# Minibinder Against a Hemerythrin-like Domain

The target was a hemerythrin-like domain-containing protein from Alphaproteobacteria; the sequence used may be one domain of it. Hemerythrin-like domains are typically helical bundles that hold a metal centre.

Target sequence: MRISNTNSLRPTQGPGDARGKGPAMKDLPETDVPQETGALIDHILTRYHEMHREDLASLVLLADRVERVHADDPEAPTGLAAAIRTLAGEMEDHMMKEEMILFPAMRAGGGPGIEHPIAVMRADHDDHAENIALIRRLTCDLTPPEHACGSWRSLYGGLTTLFDDLGAHIALENNVLFPRFEQA

The binder was a 66-residue minibinder with two helices facing the target.

Starting binder sequence: QLSEEEKEKQREKKKDGYRDTLSVLRRRLKRVEKAIEKGEDTEKARKKREEIKVWIKFIEEQLKEL

A model of the two together, with the target as the first chain:
Amino acid sequence: MRISNTNSLRPTQGPGDARGKGPAMKDLPETDVPQETGALIDHILTRYHEMHREDLASLVLLADRVERVHADDPEAPTGLAAAIRTLAGEMEDHMMKEEMILFPAMRAGGGPGIEHPIAVMRADHDDHAENIALIRRLTCDLTPPEHACGSWRSLYGGLTTLFDDLGAHIALENNVLFPRFEQA
Amino acid sequence: QLSEEEKEKQREKKKDGYRDTLSVLRRRLKRVEKAIEKGEDTEKARKKREEIKVWIKFIEEQLKEL
């Protein structure tokens, strides 16, 4: 029953420990992840790349609607749709490099110099974190105001799910997939 | 188990994919270099230029292995 940020009444192992681990590590037990590299790549493509594209497209439209409907609300997340578009564009560029270049090479066992493209991918992941931080600032850490309508709440809920998924996705690549090719 | 004809077809498909990607990347590199030359010489643009070179070099190496 431990709910992050609920209060400090819980035992001392509370939010501090949860905050130190990051969402991706908590959300993806190692035993549920395919071990073979090709299957792991297939999992990443279907569970994350496909889902991210769908979610981002939907969330951009919903953000545009929320900003338009609530243009006169001082708590409206002005600039959110633009921030989501920036994230979506950067993620599409990132995923295309993985899908068209990096993952095919990894399925074939890697190749000379693969650590350099991997370093580029790790840097992209850091850039995603910056975009996420901006969106959290625009949305008061994805906390809708008490008076928020259903669309507004759905937008922030969808962003929460997307960010949890993205965290798990990045952790899987950074901590499981990429290390297989950096240690050769 | 794939026949030799099927293996060769798969290899040629990989090469074609890499060649297509390489062509796209070379065009993007030209665009970024032209933008820098015309005064859009920002840190972000320079980073994109060097990133594209990383991908081009890697693909060229993959093609040599195929």

The site was formed by target helices and the loop joining two of them. Much of it was greasy: I101, L102, P104, A105, I114, P117, V120 and M121. Charge sat at one side, with D93, K97 and D124, while G110 to G113 formed the loop. Structures and rankings alike were computed, not measured, and any of them could be mistaken.

Each candidate was built on the parent, the best design so far, and replaced it only if it ranked better.

## 1. Y18F/R49E

Y18, on the binder's helix 1, only grazed the target's M100, I101, P104 and A105. R49, on helix 2, had no steady contact. The candidate carrying both swaps was predicted to boost binding and became the parent. F18 now packed against I101 and P104, E49 still touched nothing, and the binder's Q62 gained a hydrogen bond to the backbone of G110. Losing a polar hydroxyl probably suited this greasy patch, though R49E came along with it.

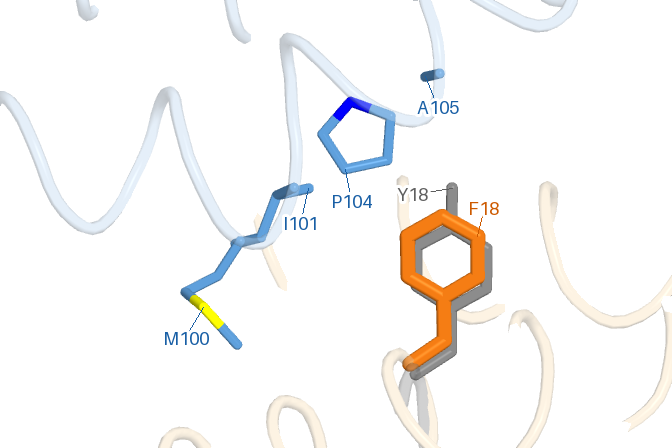
Close-up of Y18F, with the old side chain gray, the new one orange and the target's M100, I101, P104 and A105 blue. The close-ups each come from a single predicted structure, whose polar contacts are dashed; the description keeps to bonds found in a majority of the models.

## 2. K48R/F58I

Both swaps were on helix 2. K48 made a salt bridge with the target's D93, and F58 packed among I101, A105, G113, I114 and P117. This candidate came out far behind the parent in the prediction and was dropped. The model settled on no reliable placement, so no new contacts can be read. Since arginine keeps lysine's charge, the loss of F58's aromatic bulk is the likelier problem, but the pair was not separated.

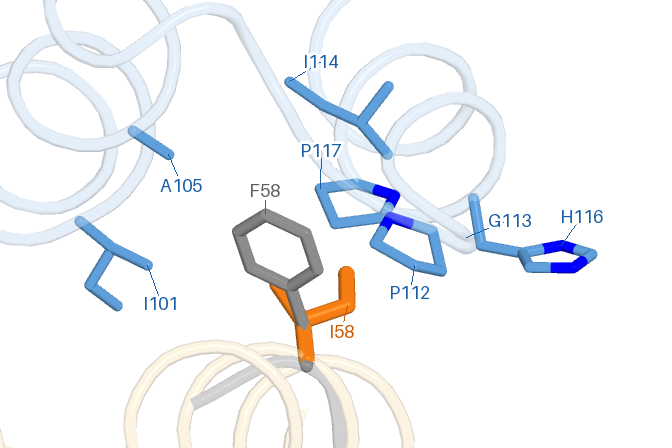
Close-up of F58I, with the variant laid onto the earlier design's pose, near the target's I101, A105, P112, G113, I114, H116 and P117.

## 3. T21Y/K48Y/E51W

T21, on helix 1, rested on the target's I101. K48 paired with D93, while E51 bridged K97 and touched V120, with D93 and D124 uncomfortably close. The triple swap was expected to be a much weaker binder, and the parent stayed. Y21 reached K97 and I101, Y48 found no steady partner, and W51 lay on V120 and A123. Both salt bridges were gone, as were W55's contact with L102 and Q62's hydrogen bond. Trading charge for aromatic bulk probably cost more than it gave.

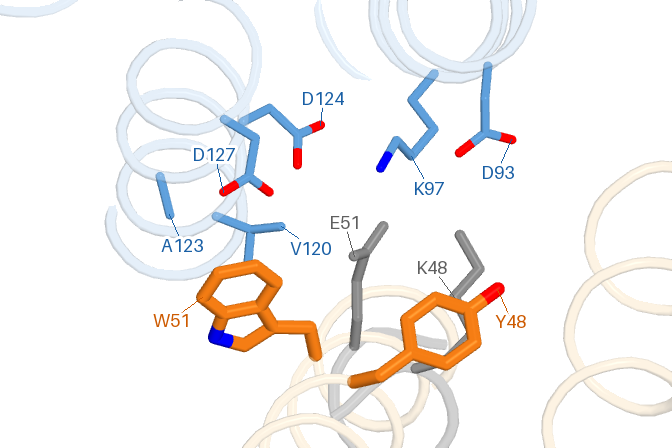
Close-up of K48Y and E51W beside the target's D93, K97, V120, A123, D124 and D127.

## 4. E51D/Q62M/E65M

On helix 2, E51 still bridged the target's K97 and touched V120. Q62 packed on A105 and hydrogen-bonded to the backbone of G110, while E65 merely brushed P112. With all three swaps, the candidate ranked better than the parent and replaced it. D51 kept V120 but not the salt bridge; M62 kept A105 but not the hydrogen bond; M65 gained G111. F18 also picked up A105. The added greasy surface may have outweighed the lost polar contacts, but no single swap can claim the gain.

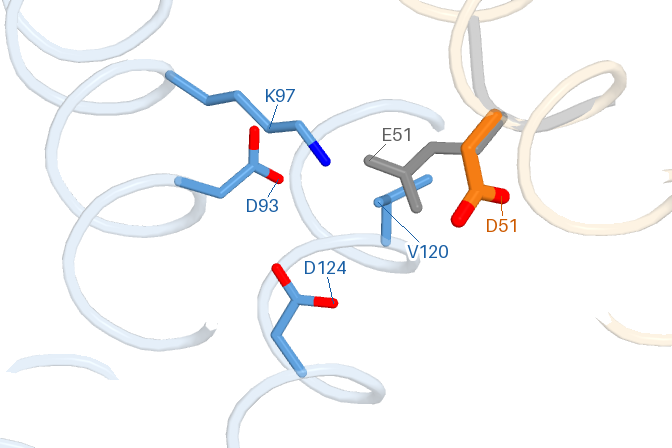
Close-up of E51D beside the target's D93, K97, V120 and D124.

## 5. F18M/F58M

Two phenylalanines became methionines, one on each helix. F18 packed on the target's I101, P104 and A105; F58 covered I101, A105, G111, G113, I114 and P117. The double swap was predicted to diminish binding severely, so the parent stood. M18 held nothing steadily, and M58 kept only I101, I114 and P117. Methionine is greasy too, so the loss probably reflects the missing aromatic rings.

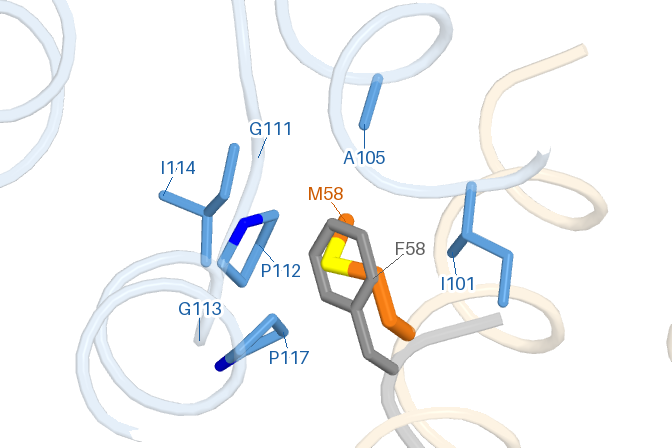
Close-up of F58M beside the target's I101, A105, G111, P112, G113, I114 and P117.

## 6. R31E/E43G/W55M

R31 and E43 had no steady contacts. W55, on helix 2, spread over the target's K97, I101, L102, P117, V120 and M121. This candidate ranked level with the parent, which was kept. M55 lost L102 and M121, and F18 lost I101, but T21 gained a hydrogen bond to the backbone of M100. Such gains may have offset the losses; with three swaps together, that remains a guess.

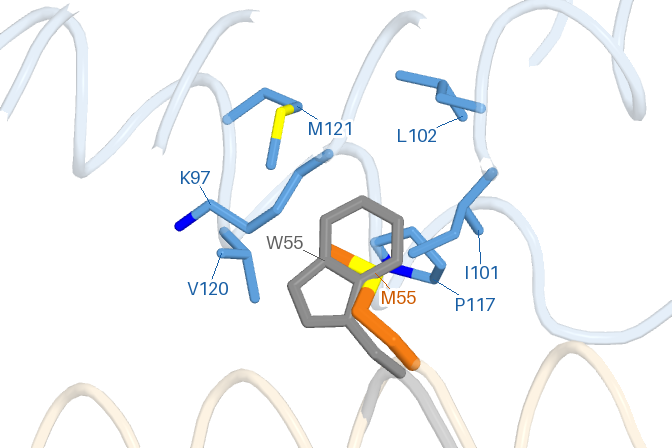
Close-up of W55M beside the target's K97, I101, L102, P117, V120 and M121.

## 7. V54I/W55R/E61T

All three swaps were on helix 2. V54 packed on the target's H116, P117 and V120, W55 covered its broad patch from K97 to M121, and E61 just brushed P112. The candidate ranked far worse, leaving the parent in place. The model gave no dependable pose. A charged arginine in place of tryptophan, amid mostly greasy residues, is the likeliest cause, since V54I was a mild change.

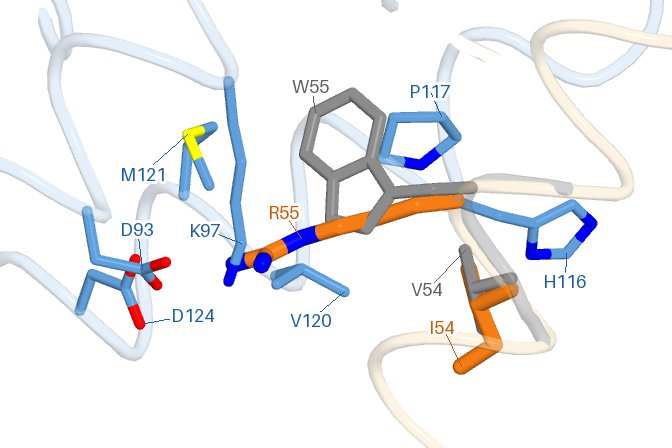
Close-up of V54I and W55R, with the variant laid onto the earlier design's pose, near the target's D93, K97, H116, P117, V120, M121 and D124.

## 8. F18D/F58M

F18 again started on the target's I101, P104 and A105, and F58 on its wider pocket from I101 to P117. Together these swaps were expected to make a far weaker binder, and the parent was retained. D18 had no steady contact, while M58 held only I101, I114 and P117. A negative charge suits a greasy patch poorly, but the shrunken F58 contact probably contributed as well.

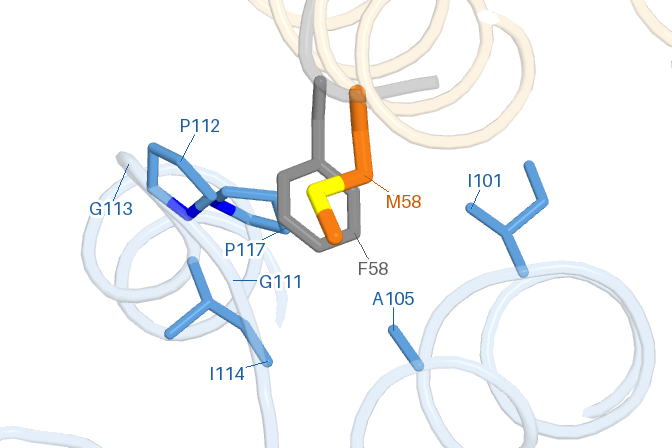
Close-up of F58M beside the target's I101, A105, G111, P112, G113, I114 and P117.

## 9. F18Y/L25G/F58E

F18 and F58 held the same target patches as before; L25, on helix 1, barely met I101. The candidate came out far behind in the prediction, and the parent carried on. No trustworthy pose emerged. Glutamate put charge where F58 had filled a greasy pocket, a likely fault, though glycine can also loosen a helix.

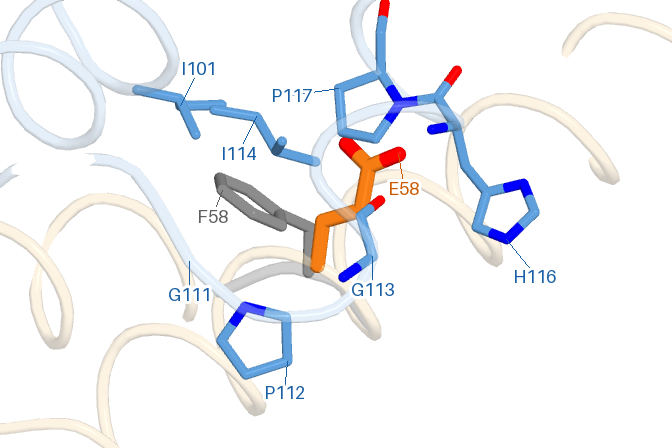
Close-up of F58E, with the variant laid onto the earlier design's pose, near the target's I101, G111, P112, G113, I114, H116 and P117.

## 10. R28Y/W55D/F58T

R28, on helix 1, had no steady contact in this parent. W55 and F58, on helix 2, supplied much of its greasy contact with the target. Swapping all three was predicted to diminish binding drastically, and the parent was unchanged. The binder could not be placed with confidence. Losing two large aromatics at once, one to a charged residue and one to a small polar residue, is a plausible explanation.

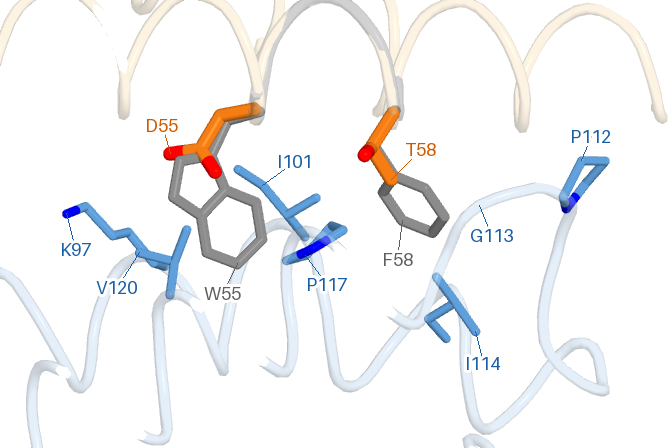
Close-up of W55D and F58T, with the variant laid onto the earlier design's pose, near the target's K97, I101, P112, G113, I114, P117 and V120.

## 11. F18R/T21V/D51N

F18 packed on the target's I101, P104 and A105, T21 on I101, and D51 on V120. This candidate ranked worse, by a clear but not extreme margin, and was set aside. R18 only skimmed A105; V21 added M100 to I101; N51 kept V120. The charge at position 18 probably hurt, while V21 may have recovered a little.

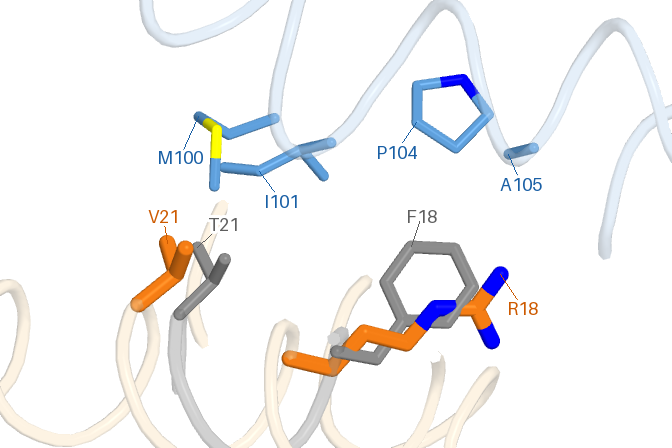
Close-up of F18R and T21V beside the target's M100, I101, P104 and A105.

## 12. K14Y/L25I/I59L

K14 and L25, on helix 1, made only glancing contact with the target's A108 and I101. I59, on helix 2, packed on I101. The prediction put this candidate on a par with the parent, which stayed. Y14 now packed on A108, I25 still grazed I101, L59 still packed there, and F58 lost G111. Swapping one greasy residue for a similar one probably changed little.

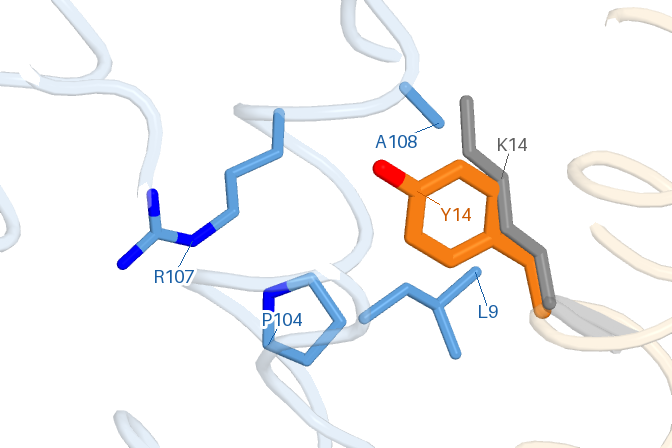
Close-up of K14Y, with the old binder laid onto the new pose, near the target's L9, P104, R107 and A108.

## 13. L2P/K14L/G17D

L2, in the leading loop, and G17, on helix 1, touched nothing steadily; K14 skimmed the target's A108. The candidate was expected to be a stronger binder and took over as the parent. L14 packed on P104, P2 and D17 remained without steady contact, and F58 lost G111. The new greasy contact is a reasonable explanation, though the other swaps may have helped the binder itself.

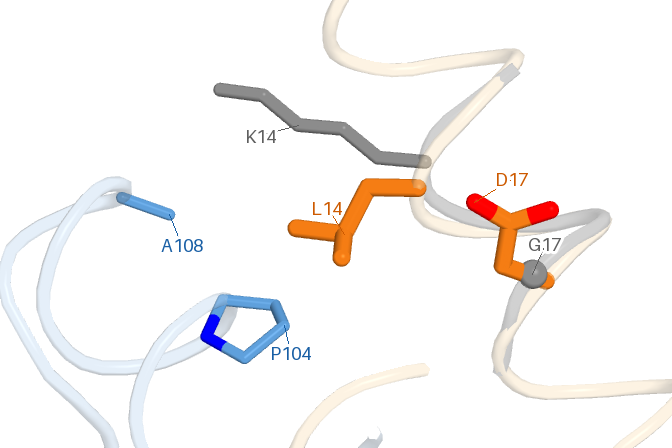
Close-up of K14L and G17D beside the target's P104 and A108.

## 14. F18I/M62Y

F18 held the target's I101, P104 and A105, and M62 packed on A105. With both swaps the candidate ranked far worse, so the parent remained. I18 only grazed M100, while Y62 kept A105. D17 gained M100, but M65 lost G111. Isoleucine is greasy but lacks the flat ring, which may be why position 18 lost its hold.

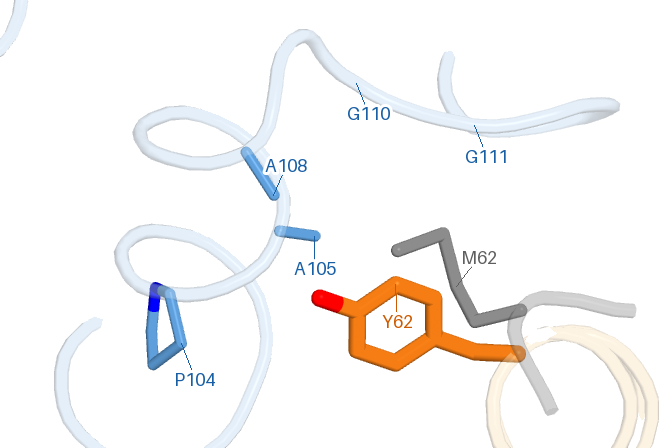
Close-up of M62Y beside the target's P104, A105, A108, G110 and G111.

## 15. F18Y/V54I/I59R

F18 packed on the target's I101, P104 and A105, V54 on H116, P117 and V120, and I59 on I101. The candidate fell far behind the parent in the prediction and was not adopted. Y18 lost steady contact, I54 kept all three of its partners, and R59 kept I101 while adding a hydrogen bond to the backbone of M100. M62 and M65 also let go. The polar hydroxyl at 18 and the charge at 59 are both suspects.

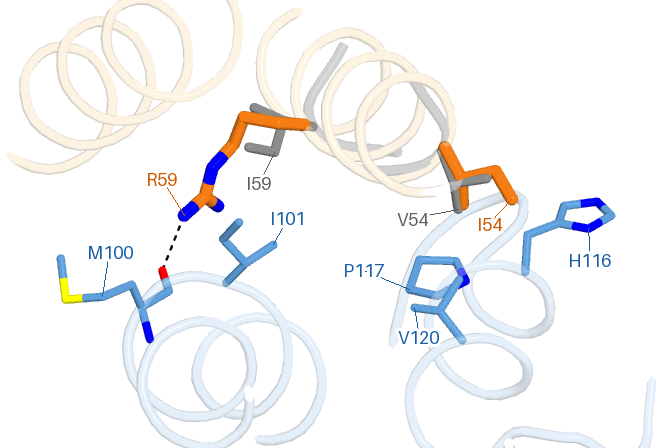
Close-up of V54I and I59R beside the target's M100, I101, H116, P117 and V120.

## The best design

The best design was candidate 13, which combined Y18F, R49E, E51D, Q62M, E65M, L2P, K14L and G17D. It was predicted to bind far better than the starting design.

Best binder sequence: QPSEEEKEKQREKLKDDFRDTLSVLRRRLKRVEKAIEKGEDTEKARKKEEDIKVWIKFIEEMLKML

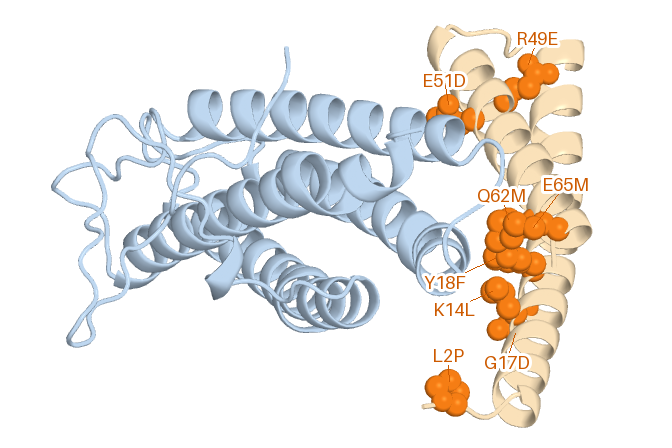
The whole complex, with the target pale blue, the binder pale orange and the side chains that differ from the start shown as orange spheres.

## What this target wants from a binder

The predictions favored a greasy, aromatic core. Position 18 wanted phenylalanine against I101, P104 and A105: every candidate that replaced it, whether with tyrosine, methionine, isoleucine or a charged residue, ranked worse, though always alongside other swaps. Position 58 likewise favored phenylalanine, over I101, A105, I114 and P117; isoleucine, methionine, threonine and glutamate all appeared in far weaker candidates.

Position 55 needed a large greasy side chain. Tryptophan covered the most surface, methionine came with no clear change, and the candidates with arginine or aspartate there did far worse. Around this core, V54 and I59 supplied further greasy contact. Leucine at 59 seemed tolerable, while arginine there appeared only in a poor candidate.

At the edges, leucine at 14 and methionine at 62 and 65 came with gains, but never alone. Position 51 sat near both K97 and the acidic D93 and D124; aspartate was accepted, while tryptophan arrived in a much weaker candidate. The safest reading is to avoid placing charge against the I101 to P117 surface, and to avoid trimming its aromatics. Testing single swaps at 18 and 58 would show how much each truly matters.